The target is a site-specific integrase from Staphylococcus aureus, possibly just one domain of it: MKVQRIEVENKPYPLYLLLDKEYQLIEPVMKFIKYLDNTGKSPNTIKAYCYHLKLLYEFMEQRGVILNDINFELLADFVGWLRYPSASNVIDLQSKKAIREETTVNTILNVVMSFLDYLSSI

The starting binder is a nanobody of 118 residues: EVQLVESGGGLVQPGRSLTLSCAASGFIFGGNLNGWYRQAPGKQRELVAAIGDDFIIYADSVKGRFTISRDNAKNSIYLQMNSLRPEDTALYYCAAQKSTSGGDIKYWGQGTQVTVSS

Co-folded model of the target and the binder:
């Protein structure tokens, strides 16, 4: 997964997009970025959103799931993965410290929920 | 069977121009996301330019020098490359995506070599 800085025709500022593991555009993310730009989000905010969505897509790749598979159970697994990104679905919470603070996890989850809400509205 | 066939690569001097073409069979470019990607030796593949029905985007390194276009009647996409530099030397790939209910299906051409050298 790669966040790439891009230029949009007829715009004087850069934007950011997420490329998949095959370095192709992820069309749902591109549509969401276009929406964020059109509604006045700054390039820095869009860049941060791209990095948060990169984590979602890395989780999906690791679990072998696609966007349409996402449900409450997978979102709960994603939250656990953000704290303890161990291999497989087995997490030993007694032996390891969470790698992300709860506020950071909540920020990432809010971006992911905003993305999913956007996709359901179109 | 989907096939994407690139053409127009070659050896050129710095400051010169090339036009890359990609023709599709078994796939329709119109209504879909299409683009050009490149990979230089020892580097990761990168997006060069992409075109959809209502947008065009470019990598920072090529904006103002490269122009992507699509001819739906010929079912082809093009990359006009002006003011070529040695750092533009790469294998250039045509790529396309088809959206489905289960996700995107992604297609690649075999690539066409562009070499910019004096």
């Amino acid at each position: 997964m790669k966040v790439q800085r891009i230029e949009v025709e007829n715009k004087p500022y850069p934007l950011y997009l997420l490329l998949d593991k095959e370095y192709q555009l992820i069309e749902p993310v591109m549509k969401f970025i276009k929406y964020l730009d059109n509604t006045g989000k700054s390039p820095n905010t869009i860049k941060a959103y791209c990095y948060h969505l990169k984590l979602l897509y890395e989780f999906m790749e690791q679990r072998g799931v696609i966007l349409n598979d996402i449900n409450f159970e997978l979102l709960a697994d994603f939250v656990g993965w953000l704290r303890y990104p161990s291999a497989s679905n087995v997490i030993d919470l007694q032996s390891k410290k969470a790698i992300r603070e709860e506020t950071t996890v909540n920020t990432i989850l809010n971006v992911v929920m905003s993305f999913l809400d956007y996709l359901s509205s179109i | 069977e989907v096939q994407l066939v690139e053409s127009g690569g070659g050896l050129v001097q710095p400051g010169r121009s090339l036009t890359l073409s990609c023709a599709a069979s078994g796939f329709i470019f119109g209504g879909n996301l299409n683009g050009w990607y490149r990979q230089a030796p020892g580097k990761q593949r990168e997006l060069v330019a992409a075109i959809g029905d209502d947008f065009i985007i470019y990598a920072d390194s090529v904006k103002g020098r490269f122009t992507i276009s699509r001819d739906n009647a010929k079912n082809s996409i093009y990359l006009q490359m002006n003011s070529l530099r040695p750092e533009d030397t790469a294998l250039y790939y045509c790529a396309a995506q088809k959206s489905t209910s289960g996700g995107d299906i992604k297609y690649w051409g075999q690539g066409t070599q562009v070499t910019v050298s004096s």

The site spans target strands carrying Q4 to V8 and L17, a loop around D20 to L25, and a helical stretch bearing E27, M30 and K34. The nanobody's CDR2 pairs backbone to backbone with target E7 and E9, while its framework and CDR3 meet the loop. Numbering is sequential along each chain, with no antibody scheme. Every structure and every effect on binding described here is computed, not measured. Each variant is compared with the parent sequence, meaning the best design up to that point.

Might the S99N variant be expected to bind the target more poorly?

Prediction: No, binding should be similar. In CDR3, serine and asparagine both hydrogen-bond to target E27, so either small polar side chain seems adequate. Binder K63 loses a hydrogen bond to the backbone of target K11 at no evident cost. The parent sequence keeps S99.

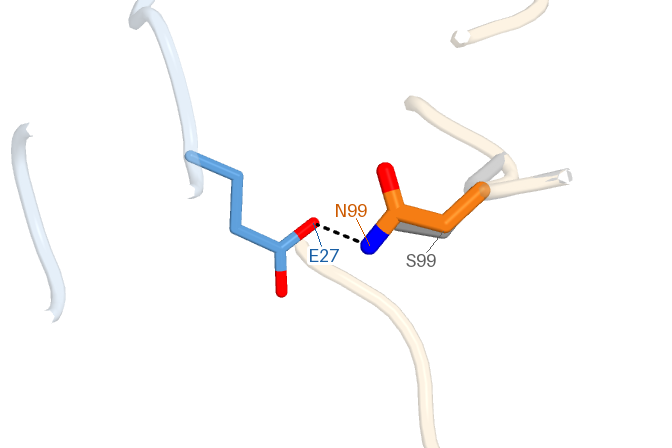
S99N beside target E27, with the old side chain gray, the new one orange and target residues blue. Only one of the repeated predictions is pictured each time, with dashes for its possible hydrogen bonds; the text follows the consensus of the predictions, so the two can differ.

True or false: the F55T variant and the parent sequence bind about equally?

Prediction: False, the variant should bind better. In CDR2, phenylalanine rests against target M30, whereas threonine hydrogen-bonds to target K34. Nearby, binder I57 trades its contact with target V8 for L17 and M30. The smaller residue may both suit the lysine and leave I57 room to settle. F55T is carried forward.

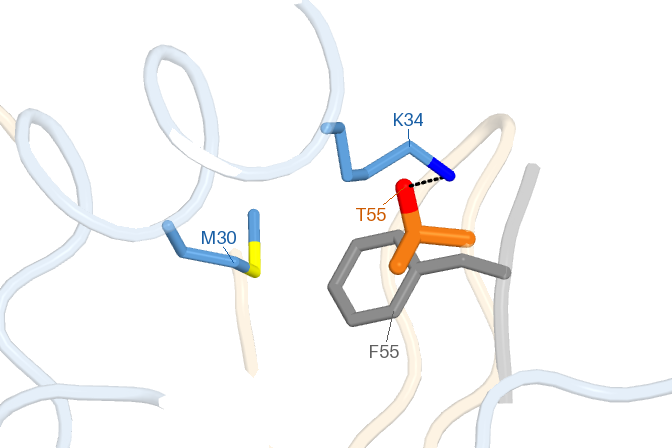
F55T with target M30 and K34.

How does T55F+I57N+K106R alter the interaction with the target?

Prediction: It is expected to be greatly diminished, and the binder cannot be placed reliably. The mutations remove the hydroxyl that bonds to target K34, put a polar amide where I57 meets target I6, L17 and M30, and replace the CDR3 lysine paired with target D20. Losing hydrophobic packing is a plausible cause, but the three effects cannot be separated.

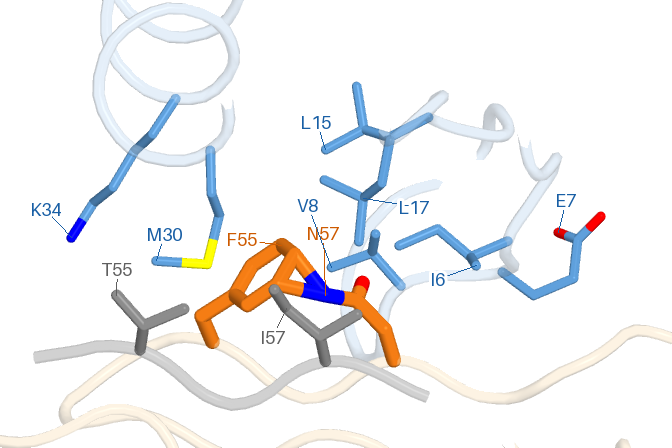
I57N and T55F amid target I6, L17, M30 and K34.

How would you characterise the binding outcome of A96T+K106D?

Prediction: Severely impaired binding, with no trustworthy model of the complex. In the parent's CDR3, A96 only grazes target Q24, while K106 lies against Q24 and forms a salt bridge with target D20. Aspartate at 106 would face that acid with another negative charge, a likely liability, though neither mutation is made alone.

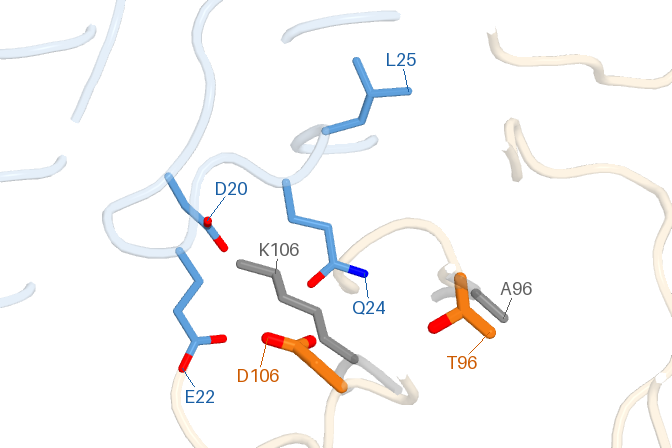
K106D and A96T near target D20, E22, Q24 and L25.

What's the binding verdict on D54G+A59L?

Prediction: Favorable, with stronger binding expected. Both CDR2 positions are peripheral. D54 brushes target K34 and glycine makes no lasting contact, while leucine at 59 adds a light touch on target R5 to alanine's on Q4. Elsewhere, binder K63 gains a hydrogen bond to the backbone of target V8, and binder D60 no longer sits close to the like charge of target E7. The benefit may therefore be indirect. Both mutations join the parent sequence.

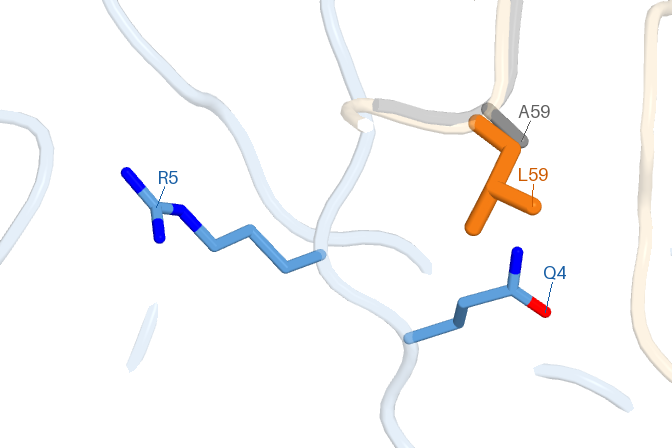
A59L beside target Q4 and R5.

Might Y58E+A95N+A96R be expected to bind more poorly?

Prediction: Yes, far poorer binding is expected, and no convincing bound arrangement emerges. Binder Y58 pairs its backbone with target E7, so glutamate here would bring two acids together. Binder A95 and A96 only skim target Q24, and larger side chains may not fit there. Any of the three could be responsible.

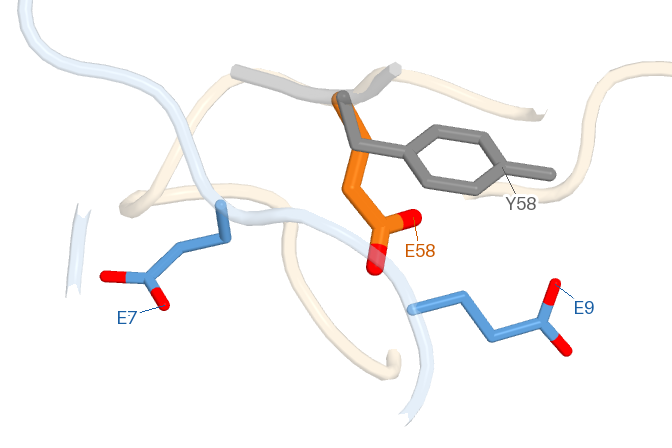
Y58E with target E7 and E9.

True or false: L33I+N34T+I57V binds about as well as the parent sequence?

Prediction: False, it should bind worse. In CDR1, L33 touches target L25, E27 and M30, but isoleucine retains only E27. Binder position 34 has no steady contact in either form. Valine at 57 keeps target I6 and picks up V8 while losing L17 and M30. Thinner hydrophobic packing at two positions probably contributes, and the parent sequence stands.

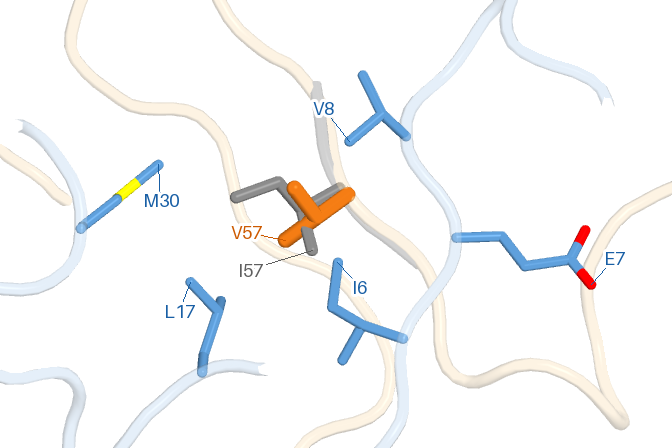
I57V among target I6, V8, L17 and M30.

How does G102K alter the interaction?

Prediction: It should leave the interaction essentially unaltered. Glycine and lysine alike make only glancing contact with target I66, suggesting that this CDR3 position has room for a long charged side chain but offers it no partner. The parent sequence keeps G102.

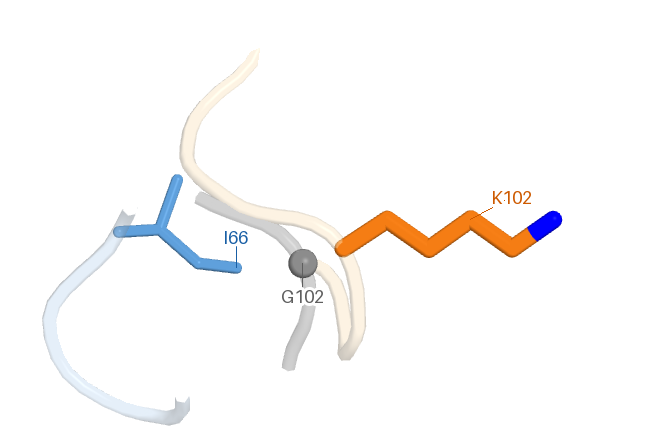
G102K near target I66.

What is the binding outcome of I57S+K106R?

Prediction: Greatly impaired binding in the model. Serine at 57 holds on to target I6 but not L17 or M30. Arginine at 106 preserves the salt bridge to target D20, though with less packing. Target Y23 loses a hydrogen bond from binder Q44 and gains one to its backbone from binder Y37. With the charge pair intact, the small polar residue at 57 is the likelier culprit.

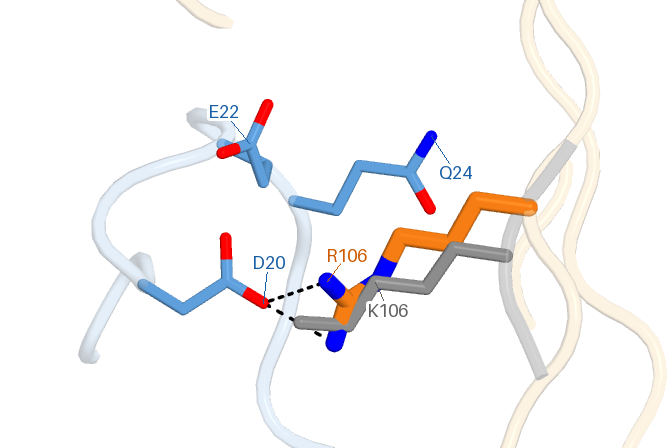
K106R with target D20, E22 and Q24.

What's the verdict on I57F+Y58N?

Prediction: Unfavorable, with much weaker binding expected. Phenylalanine keeps all of I57's partners and adds target V8, and N58 maintains the backbone pairing with target E7, so the direct contacts do not explain the drop. Further along, binder K63 loses its bond to the backbone of target V8 and binder D60 again approaches the negative E7, perhaps signs of a less comfortable fit along the strand.

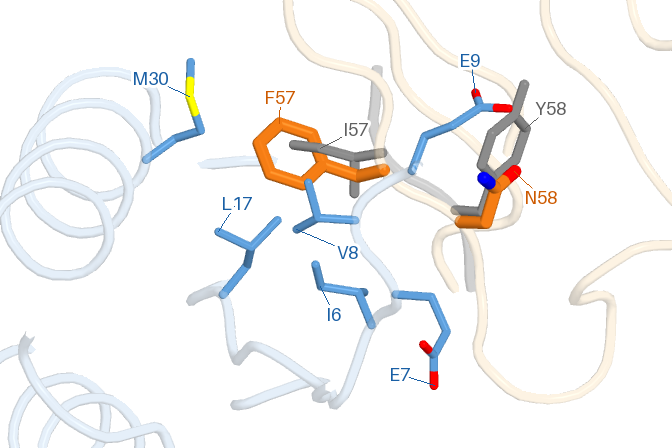
I57F and Y58N with target I6, E7, V8, E9, L17 and M30.

Might I57V+L59N+K106N bind more poorly than the parent sequence?

Prediction: Yes, far poorer binding is expected. Valine again loses target L17 and M30, and N59 grazes only target Q4. N106 hydrogen-bonds to target D20 and E22 but cannot form a salt bridge. Binder W108 gains contact with target E22, while binder R45 and K63 lose hydrogen bonds to target K2 and V8. The new contacts apparently cannot repay the combined losses.

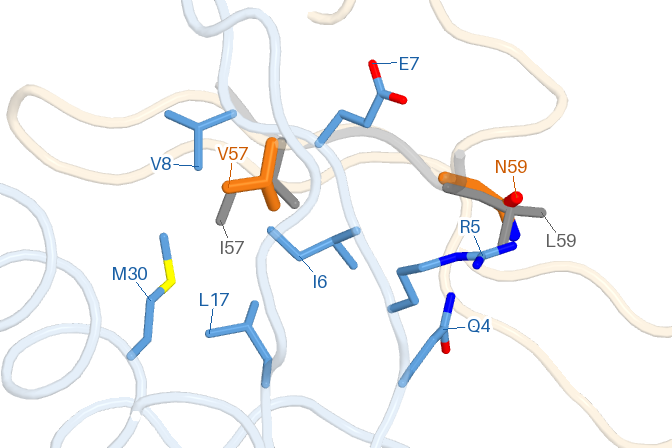
I57V and L59N with target Q4, R5, I6, V8, L17 and M30.

True or false: Y58R and the parent sequence bind about equally?

Prediction: False, the variant should bind far worse. Arginine keeps the backbone pairing with target E7 and even adds a salt bridge to it. However, binder K63 loses its own salt bridge to E7, binder D60 stops touching E7, and binder L33 parts from target E27. Arginine seems to displace an existing partner, and the tyrosine ring may also help support this part of the nanobody.

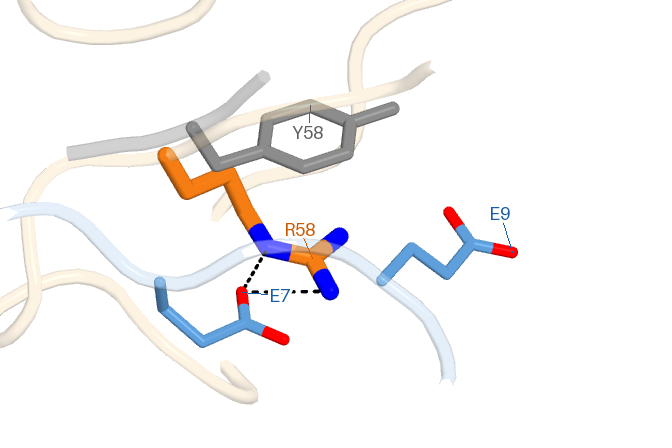
Y58R beside target E7 and E9.

How does L33V+A96T+Q97G alter the interaction?

Prediction: The modelled interaction is enhanced. Valine at 33 retains target L25, E27 and M30. In CDR3, T96 gains a hydrogen bond from its backbone to target Q24, while Q97G gives up one to the backbone of target L25 and binder S99 loses its bond to target E27. Glycine may let the loop settle differently, but no single mutation can take the credit. All three are carried forward. The result also casts more suspicion on K106D in the earlier A96T+K106D variant.

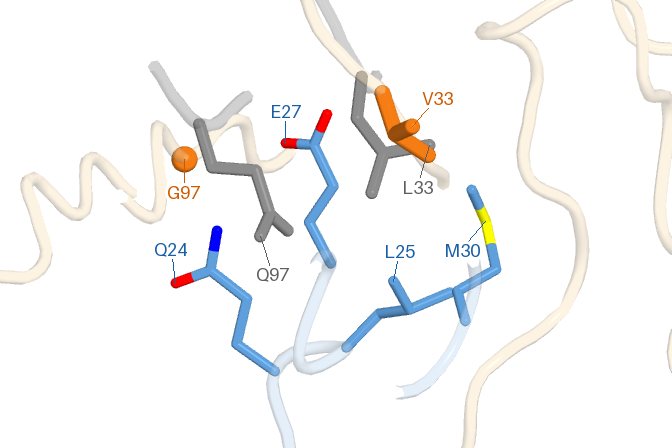
L33V and Q97G with target Q24, L25, E27 and M30.

How would you characterise binding after I57D?

Prediction: Severely impaired, with no dependable placement of the binder. This time position 57 changes alone. Isoleucine nestles among target I6, L17 and M30, where aspartate would have to shed water without a compensating charge. That fits the poor showing of the variants carrying asparagine or serine here.

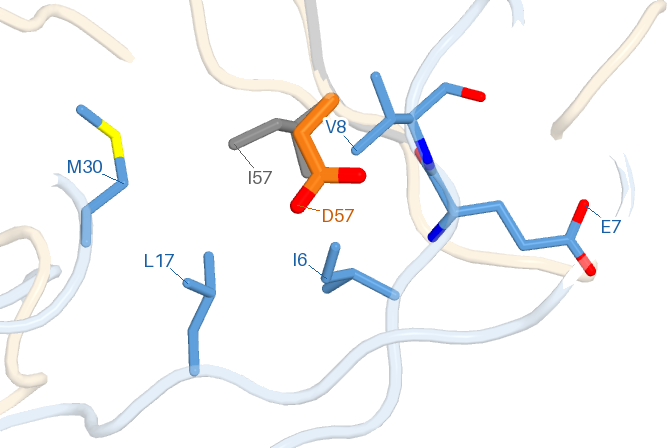
I57D laid onto the parent's pose, with target I6, V8, L17 and M30.

What's the binding verdict on V33R+Y107N?

Prediction: Unfavorable, with weaker binding expected. Arginine keeps valine's partners and adds a salt bridge to target E27, while Y107N removes a faint CDR3 contact with target Q24. Elsewhere, binder T96 loses its bond to Q24, binder K106 loses its salt bridge to target D20, and binder I57 slips from target L17 to V8. Those losses appear to outweigh the new charge pair, though either mutation could cause them.

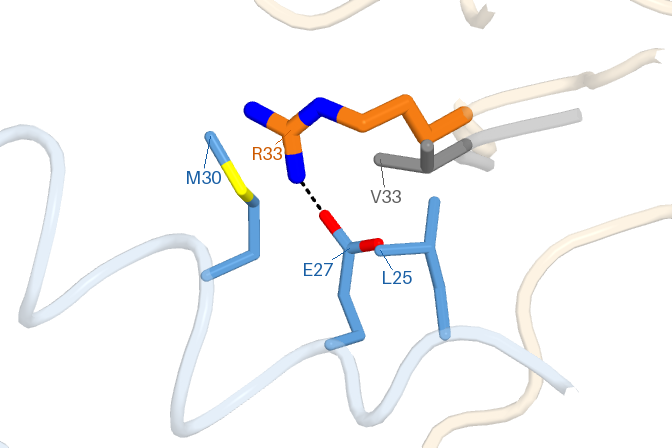
V33R with target L25, E27 and M30.

Might T96L be expected to bind more poorly?

Prediction: Yes, much poorer binding is expected. The backbone hydrogen bond to target Q24 disappears, and leucine finds no lasting contact of its own. Since the lost bond belongs to the main chain, the bulkier side chain probably acts by shifting the base of CDR3, where alanine and threonine both fit.

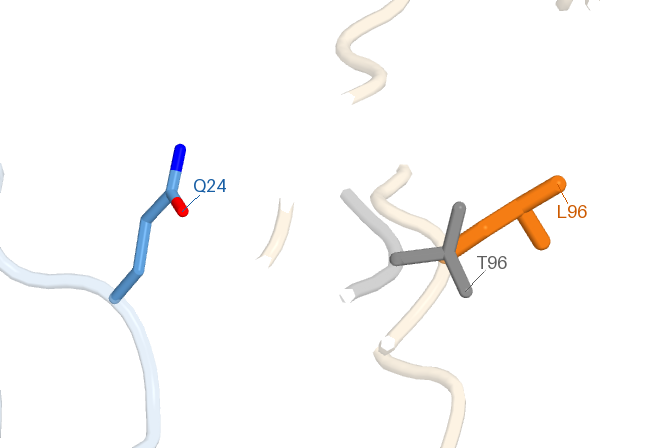
T96L beside target Q24.

True or false: T55Y+L59A and the parent sequence bind about equally?

Prediction: False, the variant should bind worse. T55 touches target V8 and hydrogen-bonds to target K34, whereas tyrosine simply leans on M30 and K34. Binder V33 loses target M30, binder D53 loses its backbone bond to K34, and binder I57 moves from target L17 to V8. Position 59 grazes target Q4 and R5 either way. The resemblance to F55 suggests that a ring crowds this spot, although L59A may contribute.

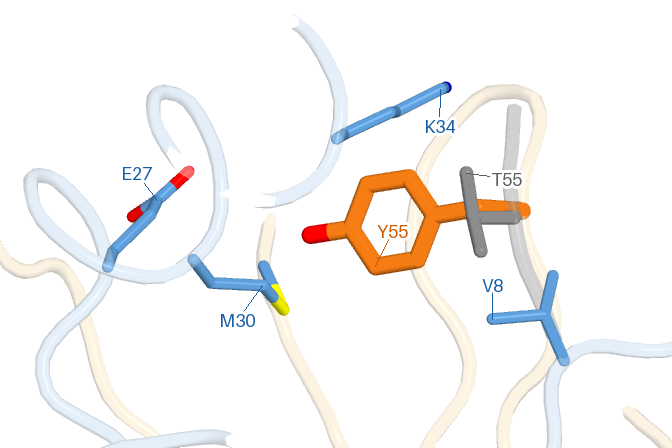
T55Y with target V8, E27, M30 and K34.

The best design of the series carries L33V+D54G+F55T+A59L+A96T+Q97G. It is predicted to bind far better than the start, with moderate confidence in the modelled interface.

Its sequence is: EVQLVESGGGLVQPGRSLTLSCAASGFIFGGNVNGWYRQAPGKQRELVAAIGDGTIIYLDSVKGRFTISRDNAKNSIYLQMNSLRPEDTALYYCATGKSTSGGDIKYWGQGTQVTVSS

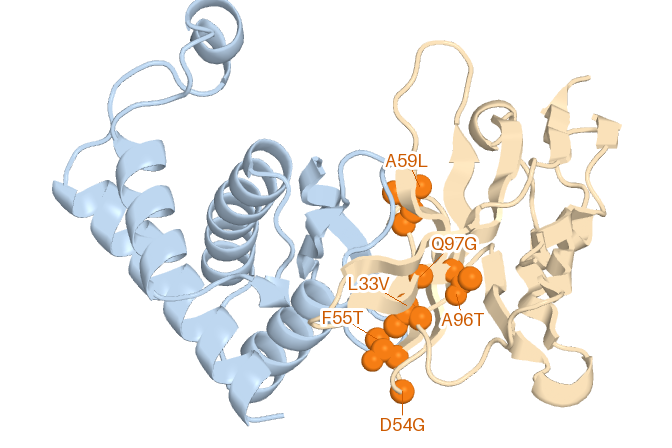
The final complex, with the target pale blue, the binder pale orange and side chains that differ from the start as orange spheres.

So what does this target want from a binder? The predictions favor a CDR2 that pairs its backbone with target E7 and E9 through Y58 and I56, and that sets isoleucine at 57 against target I6, L17 and M30. Every variant replacing I57 or Y58 fares worse, though most carry other mutations too. Beside them, threonine at 55 suits target K34, and valine or leucine at 33 covers target L25 and M30.

Around that hydrophobic center, the favored design pairs binder K63 with target E7 and binder K106 with target D20. Framework residues Y37, Q44, R45 and W108 hold the target loop from Y23 to L25, helped by a compact threonine at 96, accompanied by glycine at 97. Binder positions 99 and 102 tolerate the mutations tried.

The predictions argue against polar or charged residues at 57, aromatic rings at 55, bulk at 96 and, less directly, loss of the positive charge at 106. They also counsel caution about adding salt bridges: the variants with arginine at 33 or 58 each gain one, lose an existing one and are expected to bind worse.